# Substitutions in a minibinder against a Lachnospira phage protein

The starting design was an 80-residue minibinder with three helices, the first of which lay along its target, a phage protein from Lachnospira. Every structure was predicted, and every statement about binding was inferred from those models without measurement.

Target sequence: MRVEFSNGNGKRVFISEVNNVDDAISDMSDYMENHRFNAMHMKARQLDNEWKIDVGSWTEFFYVSDYKDKDVDELKSALVEFNKYLQF

Starting design: QHPRYTEAFRKFFFRARGLKNLATSGEATVAEVRSSLGKLDKAYAKVLAIAKREVPQKVPMIRDLYREAAGKGEAFLRAN

A model of the two together, with the target as the first chain:
Amino acid sequence: MRVEFSNGNGKRVFISEVNNVDDAISDMSDYMENHRFNAMHMKARQLDNEWKIDVGSWTEFFYVSDYKDKDVDELKSALVEFNKYLQF
Amino acid sequence: QHPRYTEAFRKFFFRARGLKNLATSGEATVAEVRSSLGKLDKAYAKVLAIAKREVPQKVPMIRDLYREAAGKGEAFLRAN
């Protein structure tokens, strides 16, 4: 699966190509950490051919594409599981 | 709120979950598990330092997640 980033300027930056959801999410977090912005949440919205990843920004989004159908459900469940561990 | 902690914890959480899944998949190589364990160790060190300062009540959970994932990785390396 392919991970990309956009800051709303109409261009996408390639982040990585990975084989699983866990590496995709970790690479998105690593990118944000390295560029000194922080997501307050991470939510996936399915589009026709990709996931649009909302990180709490009006302009900054990640995109996950070239995935198998099983990875679609796994991405959703992984983010739900993470949110349970994030709660205080 | 704790945005630095949240991002460091997300990275750590998915490094830990990823290693646990890799080491038990039946499809991993030694090189892949060693690489994954190295990434987990770096993420663990960072999230632990931030958690001790910002959310110390979360430290036991972080240590437990680390122990489980690193334990799976190390068991794989001993067996292969």

On helix 1, binder Phe9, Arg10, Phe13 and Phe14 gathered around target Phe82, while binder Lys11, Arg15 and Arg17 formed salt bridges with acidic target residues nearby. Helix 2 contributed Lys46, which paired with target Glu33. Helix 3 and the binder's N-terminal end met the target's C-terminal stretch, from Tyr85 to Phe88. Each mutant was compared with the incumbent, the best design up to that point.

## 1. R10P

Proline replaced binder Arg10, which lay against target Ile25, Met42 and Phe82. The mutant was expected to be a weaker binder and was dropped. Pro10 reached only target Phe82, and binder Glu7 lost its hold on target Ser29. Proline is short and lacks a backbone NH, so it probably both underfilled the site and strained helix 1.

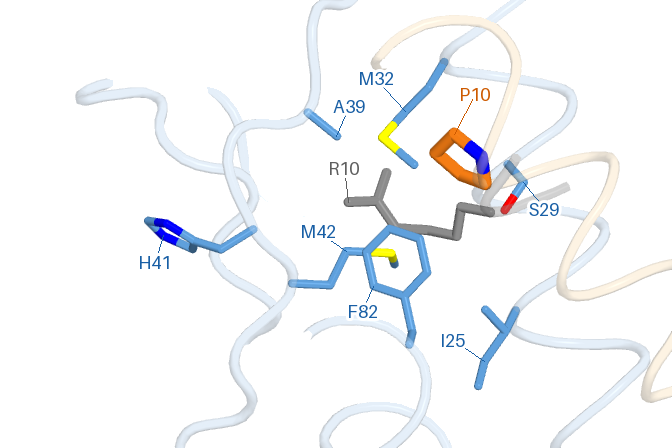
R10P beside target Ile25, Met42 and Phe82, with the old side chain in gray, the new one in orange and target residues in blue. Throughout, dashed lines are the polar contacts of just the one model drawn; the text counts only contacts that most of the models share.

## 2. R10M

The same arginine, in contact with target Ile25, Met42 and Phe82, was changed to methionine. Predicted binding was about the same, so the incumbent stayed. Met10 kept those partners and also touched target Ser29. This suggested that a flexible nonpolar chain could stand in for arginine's hydrocarbon stem, and that the charge was dispensable here.

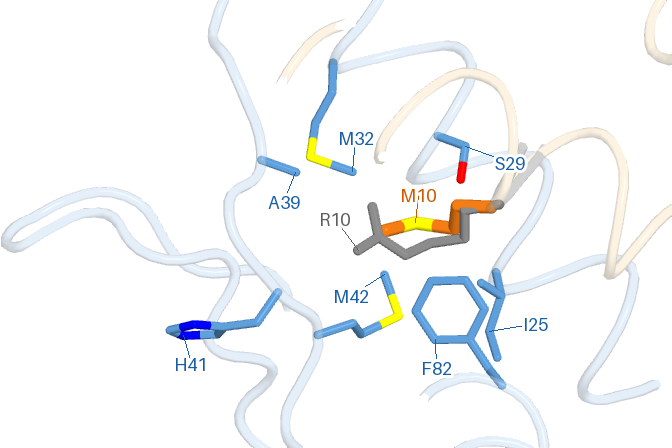
R10M with target Ile25, Ser29, Met42 and Phe82.

## 3. R10Q

Glutamine was next placed at binder position 10, where arginine met target Ile25, Met42 and Phe82. The calculation disfavored this substitution, and arginine was retained. Gln10 hydrogen-bonded to target Ser29 and still touched Met42 and Phe82, but not Ile25. Since glutamine is close to methionine in size, its polar amide may have been the poorer match for these greasy neighbors.

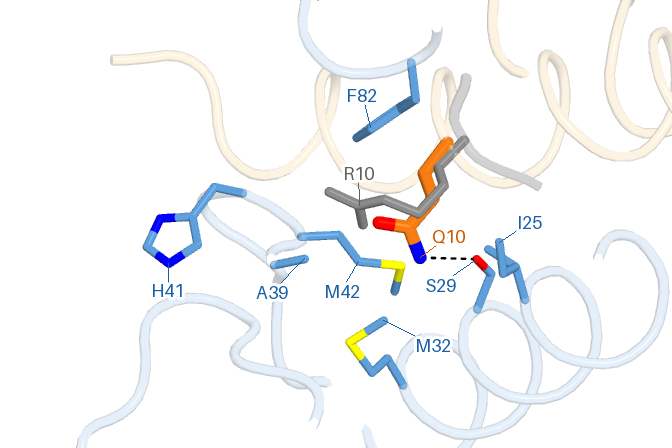
R10Q near target Ile25, Ser29, Met42 and Phe82.

## 4. K58R

Binder Lys58, on helix 3, hydrogen-bonded to the backbone of target Gln87 and rested against Phe88. Changing it to arginine was predicted to neither strengthen nor weaken binding, and was not adopted. Arg58 bonded to the backbone of target Tyr85, Leu86 and Phe88, while binder His2 and Tyr5 lost contact with Phe88. The new hydrogen bonds may simply have offset the lost packing.

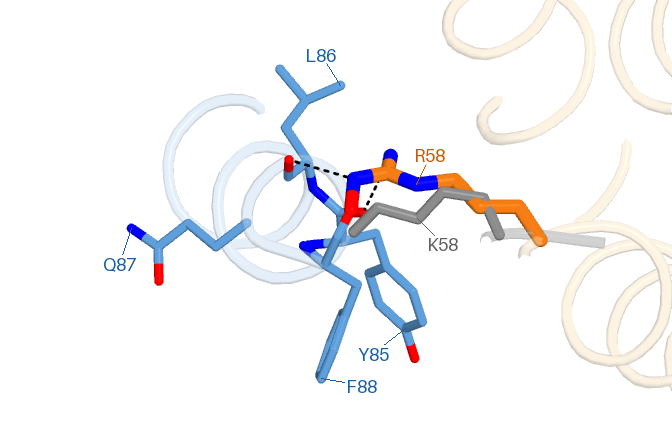
K58R with target Tyr85, Leu86, Gln87 and Phe88.

## 5. G38A

Alanine replaced binder Gly38, a helix 2 residue with no persistent target partner. The mutant was expected to bind about as well as the incumbent, which remained in place. Ala38 also stayed clear of the target. Alanine generally suits a helix better than glycine, but no such benefit appeared in predicted binding.

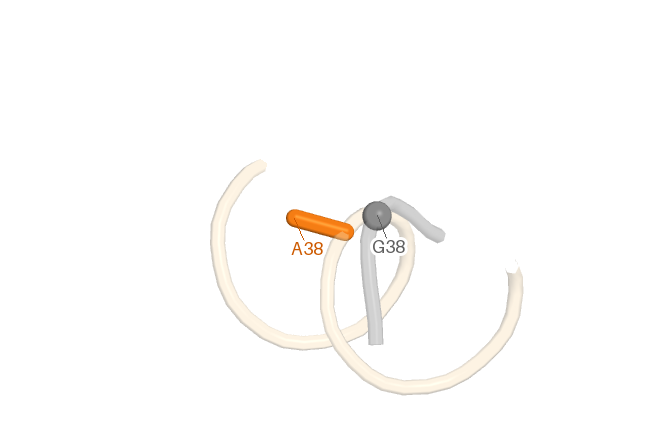
G38A, with no target residue near enough to be drawn.

## 6. F13E

Binder Phe13, whose ring sat among target Glu81, Phe82 and Tyr85, became glutamate. This mutant was predicted to bind far more weakly and was discarded. It could not be placed reliably on the target, leaving no new contacts to interpret. The likely cause was the loss of aromatic packing, compounded by a negative charge next to target Glu81.

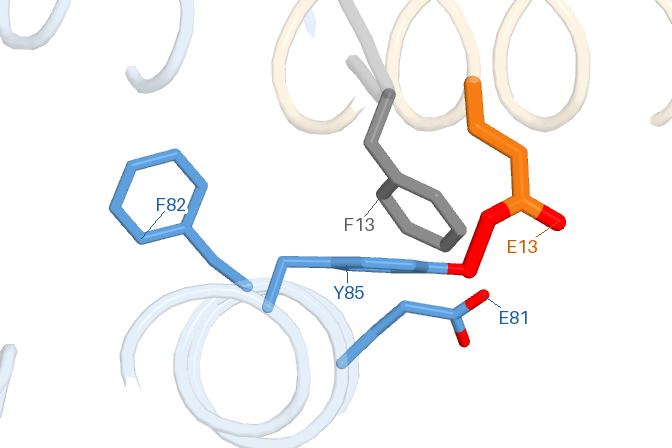
F13E beside target Glu81, Phe82 and Tyr85.

## 7. E7S

Early in helix 1, binder Glu7 hydrogen-bonded to target Ser29 and touched Met32. Shortening it to serine left predicted binding essentially unchanged, and the starting design stayed the incumbent. Ser7 contacted target Asn38 instead, and binder His2 and Tyr5 parted from target Phe88. Glutamate's contacts seemed to be replaceable, although removing its charge brought no evident gain.

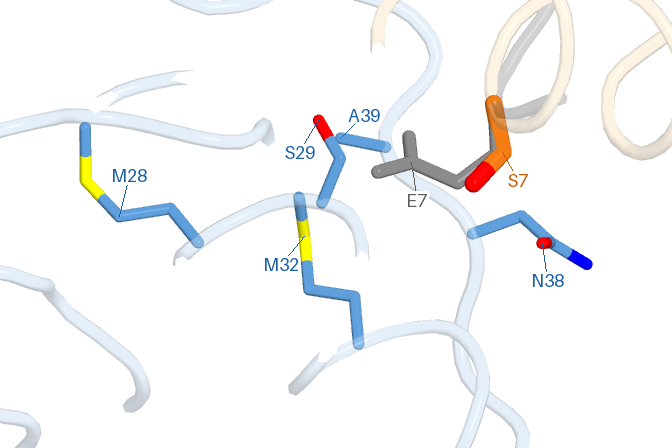
E7S with target Ser29, Met32 and Asn38.

## 8. E7Q

Binder Glu7, the partner of target Ser29 and Met32, was then exchanged for glutamine. The substitution was predicted to strengthen binding, and this mutant became the incumbent. Gln7 kept the contact with target Met32 and hydrogen-bonded to Asn38 and to the backbone of Phe37 and Ala39. An amide can both donate and accept hydrogen bonds, which probably let it engage this target loop where glutamate lacked a donor and serine lacked reach.

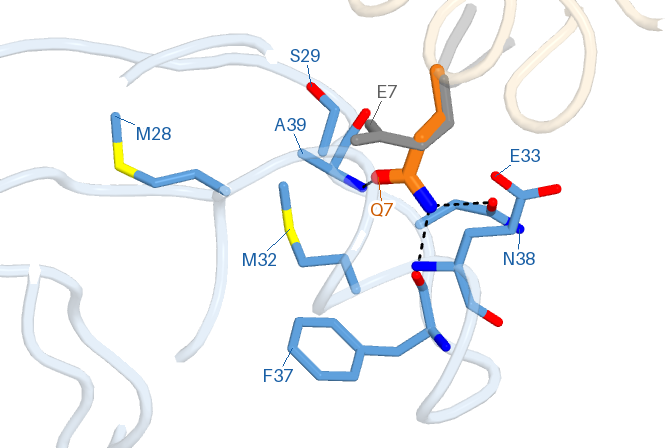
E7Q with target Ser29, Met32, Phe37, Asn38 and Ala39.

## 9. R10I

With Gln7 carried forward, isoleucine replaced binder Arg10, still lying against target Ile25, Met42 and Phe82. The calculation had no clear preference, so arginine stayed. Ile10 touched target Met42 and Phe82, and binder Gln7 lost some of its bonds to the target loop. Like glutamine at position 10, isoleucine missed target Ile25, so its tolerance suggested that nonpolar character mattered more than that particular contact.

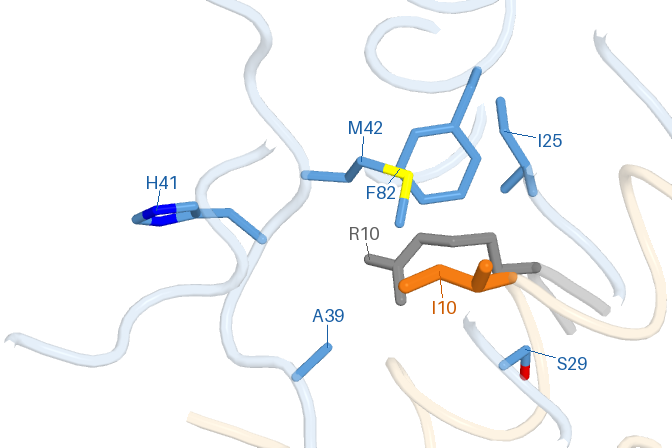
R10I near target Ile25, Met42 and Phe82.

## 10. A49R

Binder Ala49, on helix 2 and without lasting contact with the target, was changed to arginine. Expected binding was similar, and the substitution was not kept. Arg49 found no stable partner either. Extra positive charge apparently offered little without an acidic target residue to pair with.

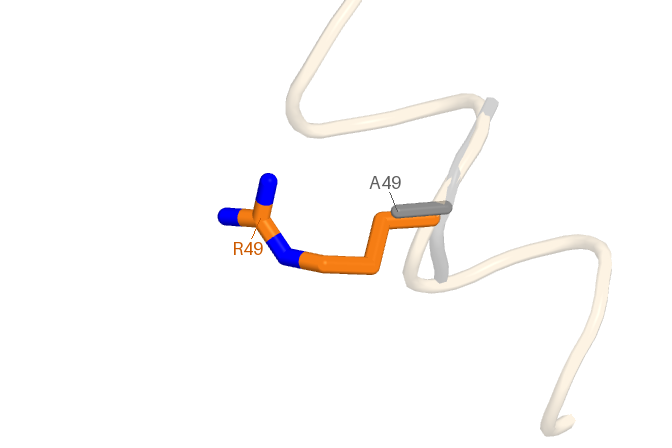
A49R, with no target residue close enough to appear.

## 11. A31P

Proline was introduced at binder Ala31, another helix 2 position outside the interface. The mutant was neither favored nor disfavored by the calculation, and the incumbent was unchanged. Pro31 did not engage the target. It may have been tolerated because it lay near the start of the helix, where a missing backbone NH costs little.

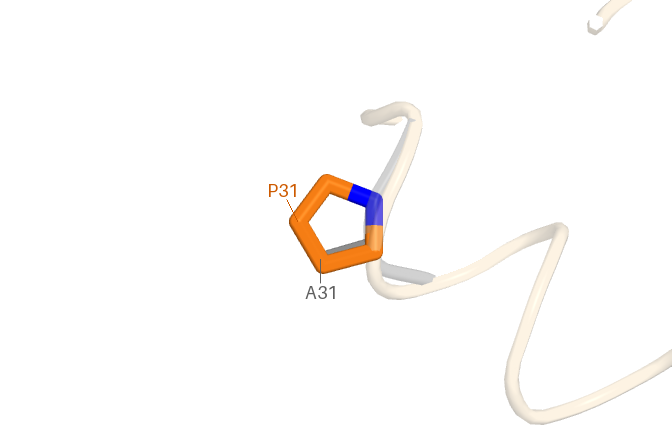
A31P, with no target residue within drawing range.

## 12. F14R

Arginine replaced binder Phe14, which nestled among target Asp22, Ile25, Ala78 and Phe82. The result was expected to be a far weaker binder and was rejected. No dependable bound arrangement emerged. Although target Asp22 offered a possible salt bridge, the rest of the site was nonpolar and probably could not accommodate a charged group in place of the ring.

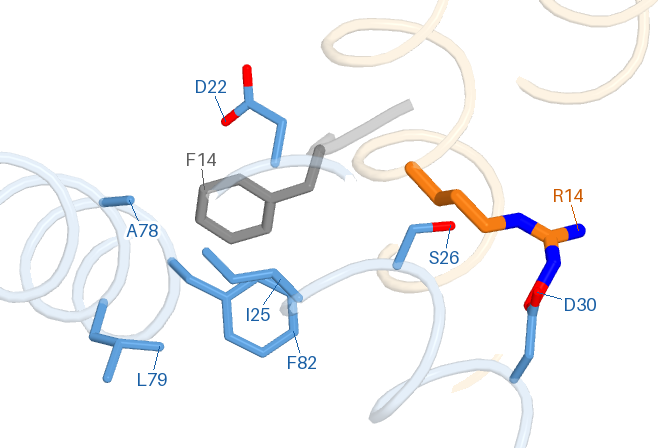
F14R among target Asp22, Ile25, Ala78 and Phe82.

## 13. R15F

Binder Arg15 formed salt bridges with target Asp23 and Asp27, and met Ser26 through packing and a backbone hydrogen bond. Substituting phenylalanine was predicted to weaken binding, so arginine remained. Phe15 only grazed target Ser26, and binder Gln7 lost its contacts with target Met32 and Asn38. A nonpolar ring presumably had little to offer this acidic patch once the salt bridges were gone.

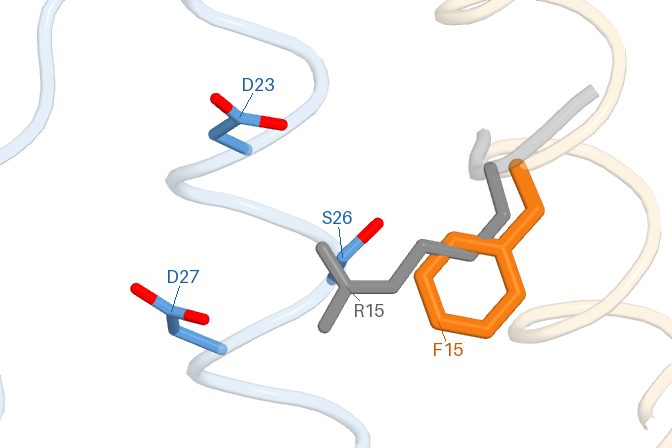
R15F beside target Asp23, Ser26 and Asp27.

## 14. Q7H

Histidine replaced binder Gln7, which touched target Met32 and bonded to the loop from Phe37 to Ala39. The mutant was predicted to bind more tightly and took over as the incumbent. His7 kept the hydrogen bonds to the backbone of target Phe37 and Ala39, gave up Asn38, and lay against Met32, Glu33 and Phe37. Nearby, binder Thr6 reached target Met40, and binder Arg10 bonded to target Ser29. The imidazole ring likely combined glutamine's hydrogen bonding with a broader, more rigid packing surface.

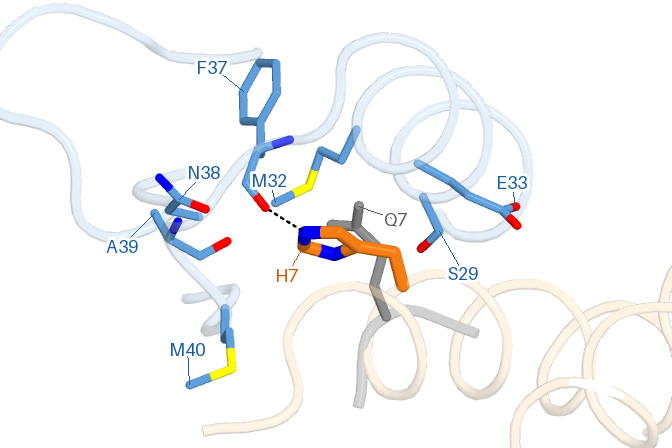
Q7H with target Met32, Glu33, Phe37, Asn38 and Ala39.

## 15. K11R

In the His7 design, arginine replaced binder Lys11, which contacted target Ser26 and formed salt bridges with Asp30 and Glu33. There was little change in predicted binding, and lysine was kept. Arg11 preserved the contacts with target Ser26 and Asp30 but lost the bridge to Glu33, while binder Gly18 gained a backbone hydrogen bond with target Asp22. Either positive side chain appeared to suit this acidic surface.

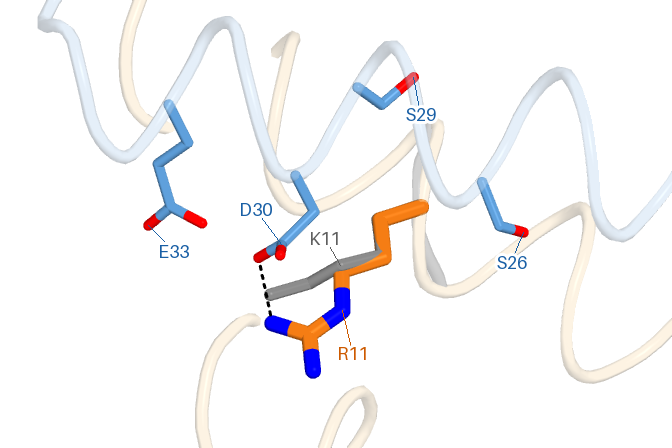
K11R near target Ser26, Asp30 and Glu33.

## 16. R10F

Binder Arg10 now touched target Ile25, Ser29, Met42 and Phe82, and hydrogen-bonded to Ser29 and the Met40 backbone. Its replacement by phenylalanine was strongly disfavored by the calculation and was not carried forward. Phe10 kept the packing partners and added target Met32 and Ala39, but the hydrogen bonds disappeared and binder His7 lost its grip on target Phe37. Methionine and isoleucine had been tolerated without those bonds, albeit before His7 was present, so the bulky ring may have crowded the site and displaced the histidine.

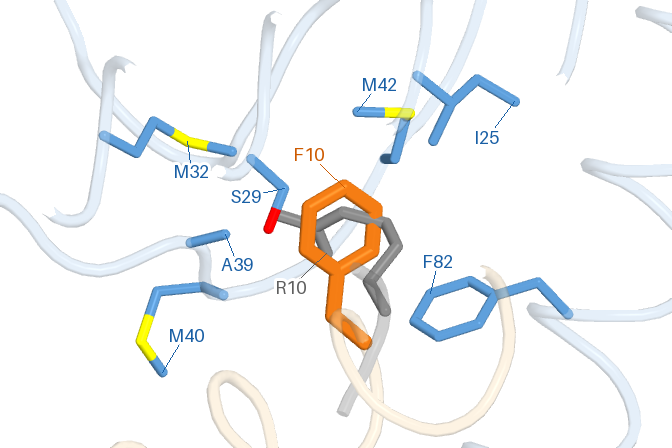
R10F among target Ile25, Ser29, Met32, Ala39, Met42 and Phe82.

## 17. F14M

Methionine replaced binder Phe14 in the site formed by target Asp22, Ile25, Ala78 and Phe82. The mutant was predicted to bind more weakly, and phenylalanine was retained. Met14 touched the same residues, so its own contacts did not explain the result. Elsewhere, binder Asn21 lost its bond to target Asp22, and binder Tyr5 and Val55 left target Phe88. A flexible chain may have filled the site less snugly than a flat ring.

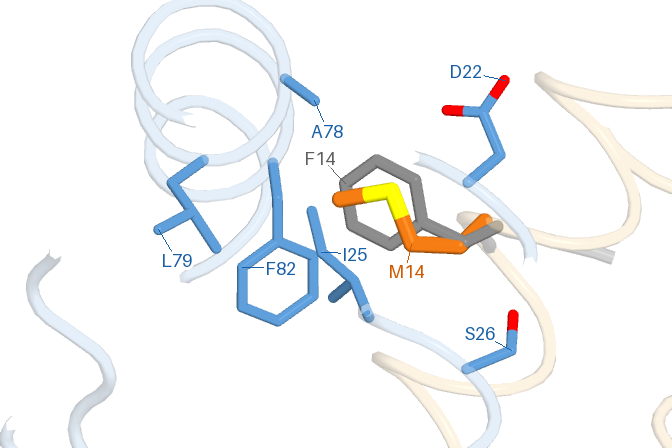
F14M with target Asp22, Ile25, Ala78 and Phe82.

## The final design and what the predictions favored

The best design overall was mutant 14. It differed from the start only by E7H, reached through E7Q and then Q7H, and was expected to be a much stronger binder than the starting design, with a confidently modelled interface.

Final design: QHPRYTHAFRKFFFRARGLKNLATSGEATVAEVRSSLGKLDKAYAKVLAIAKREVPQKVPMIRDLYREAAGKGEAFLRAN

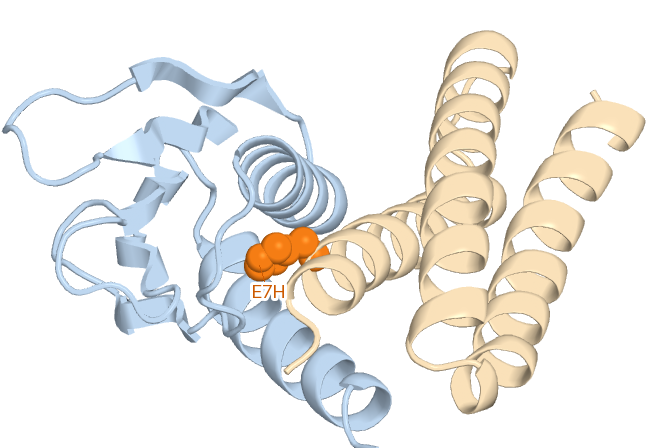
The whole final complex, with the target in pale blue, the binder in pale orange and the side chain changed by E7H as orange spheres.

The predictions favored a helix that presented aromatic rings to the region around target Phe82, with binder Phe13 facing target Tyr85 and binder Phe14 facing target Ile25 and Ala78. Binder Phe9 shared this patch but was not varied. Binder position 10 suited arginine, methionine or isoleucine, each offering a nonaromatic, hydrophobic stretch to target Met42 and Phe82. At binder position 7, the preference was for a side chain able to hydrogen-bond to the backbone of target Phe37 and Ala39, with histidine ahead of glutamine. Positive residues matched the acidic flank: binder Arg15 against target Asp23 and Asp27, and lysine or arginine at binder position 11 against target Asp30.

The predictions argued against charged replacements for binder Phe13 or Phe14, against methionine at position 14, and against trading Arg15's salt bridges for a nonpolar ring. At binder position 10, proline, glutamine and especially phenylalanine were the residues to avoid, even though phenylalanine touched more of the target.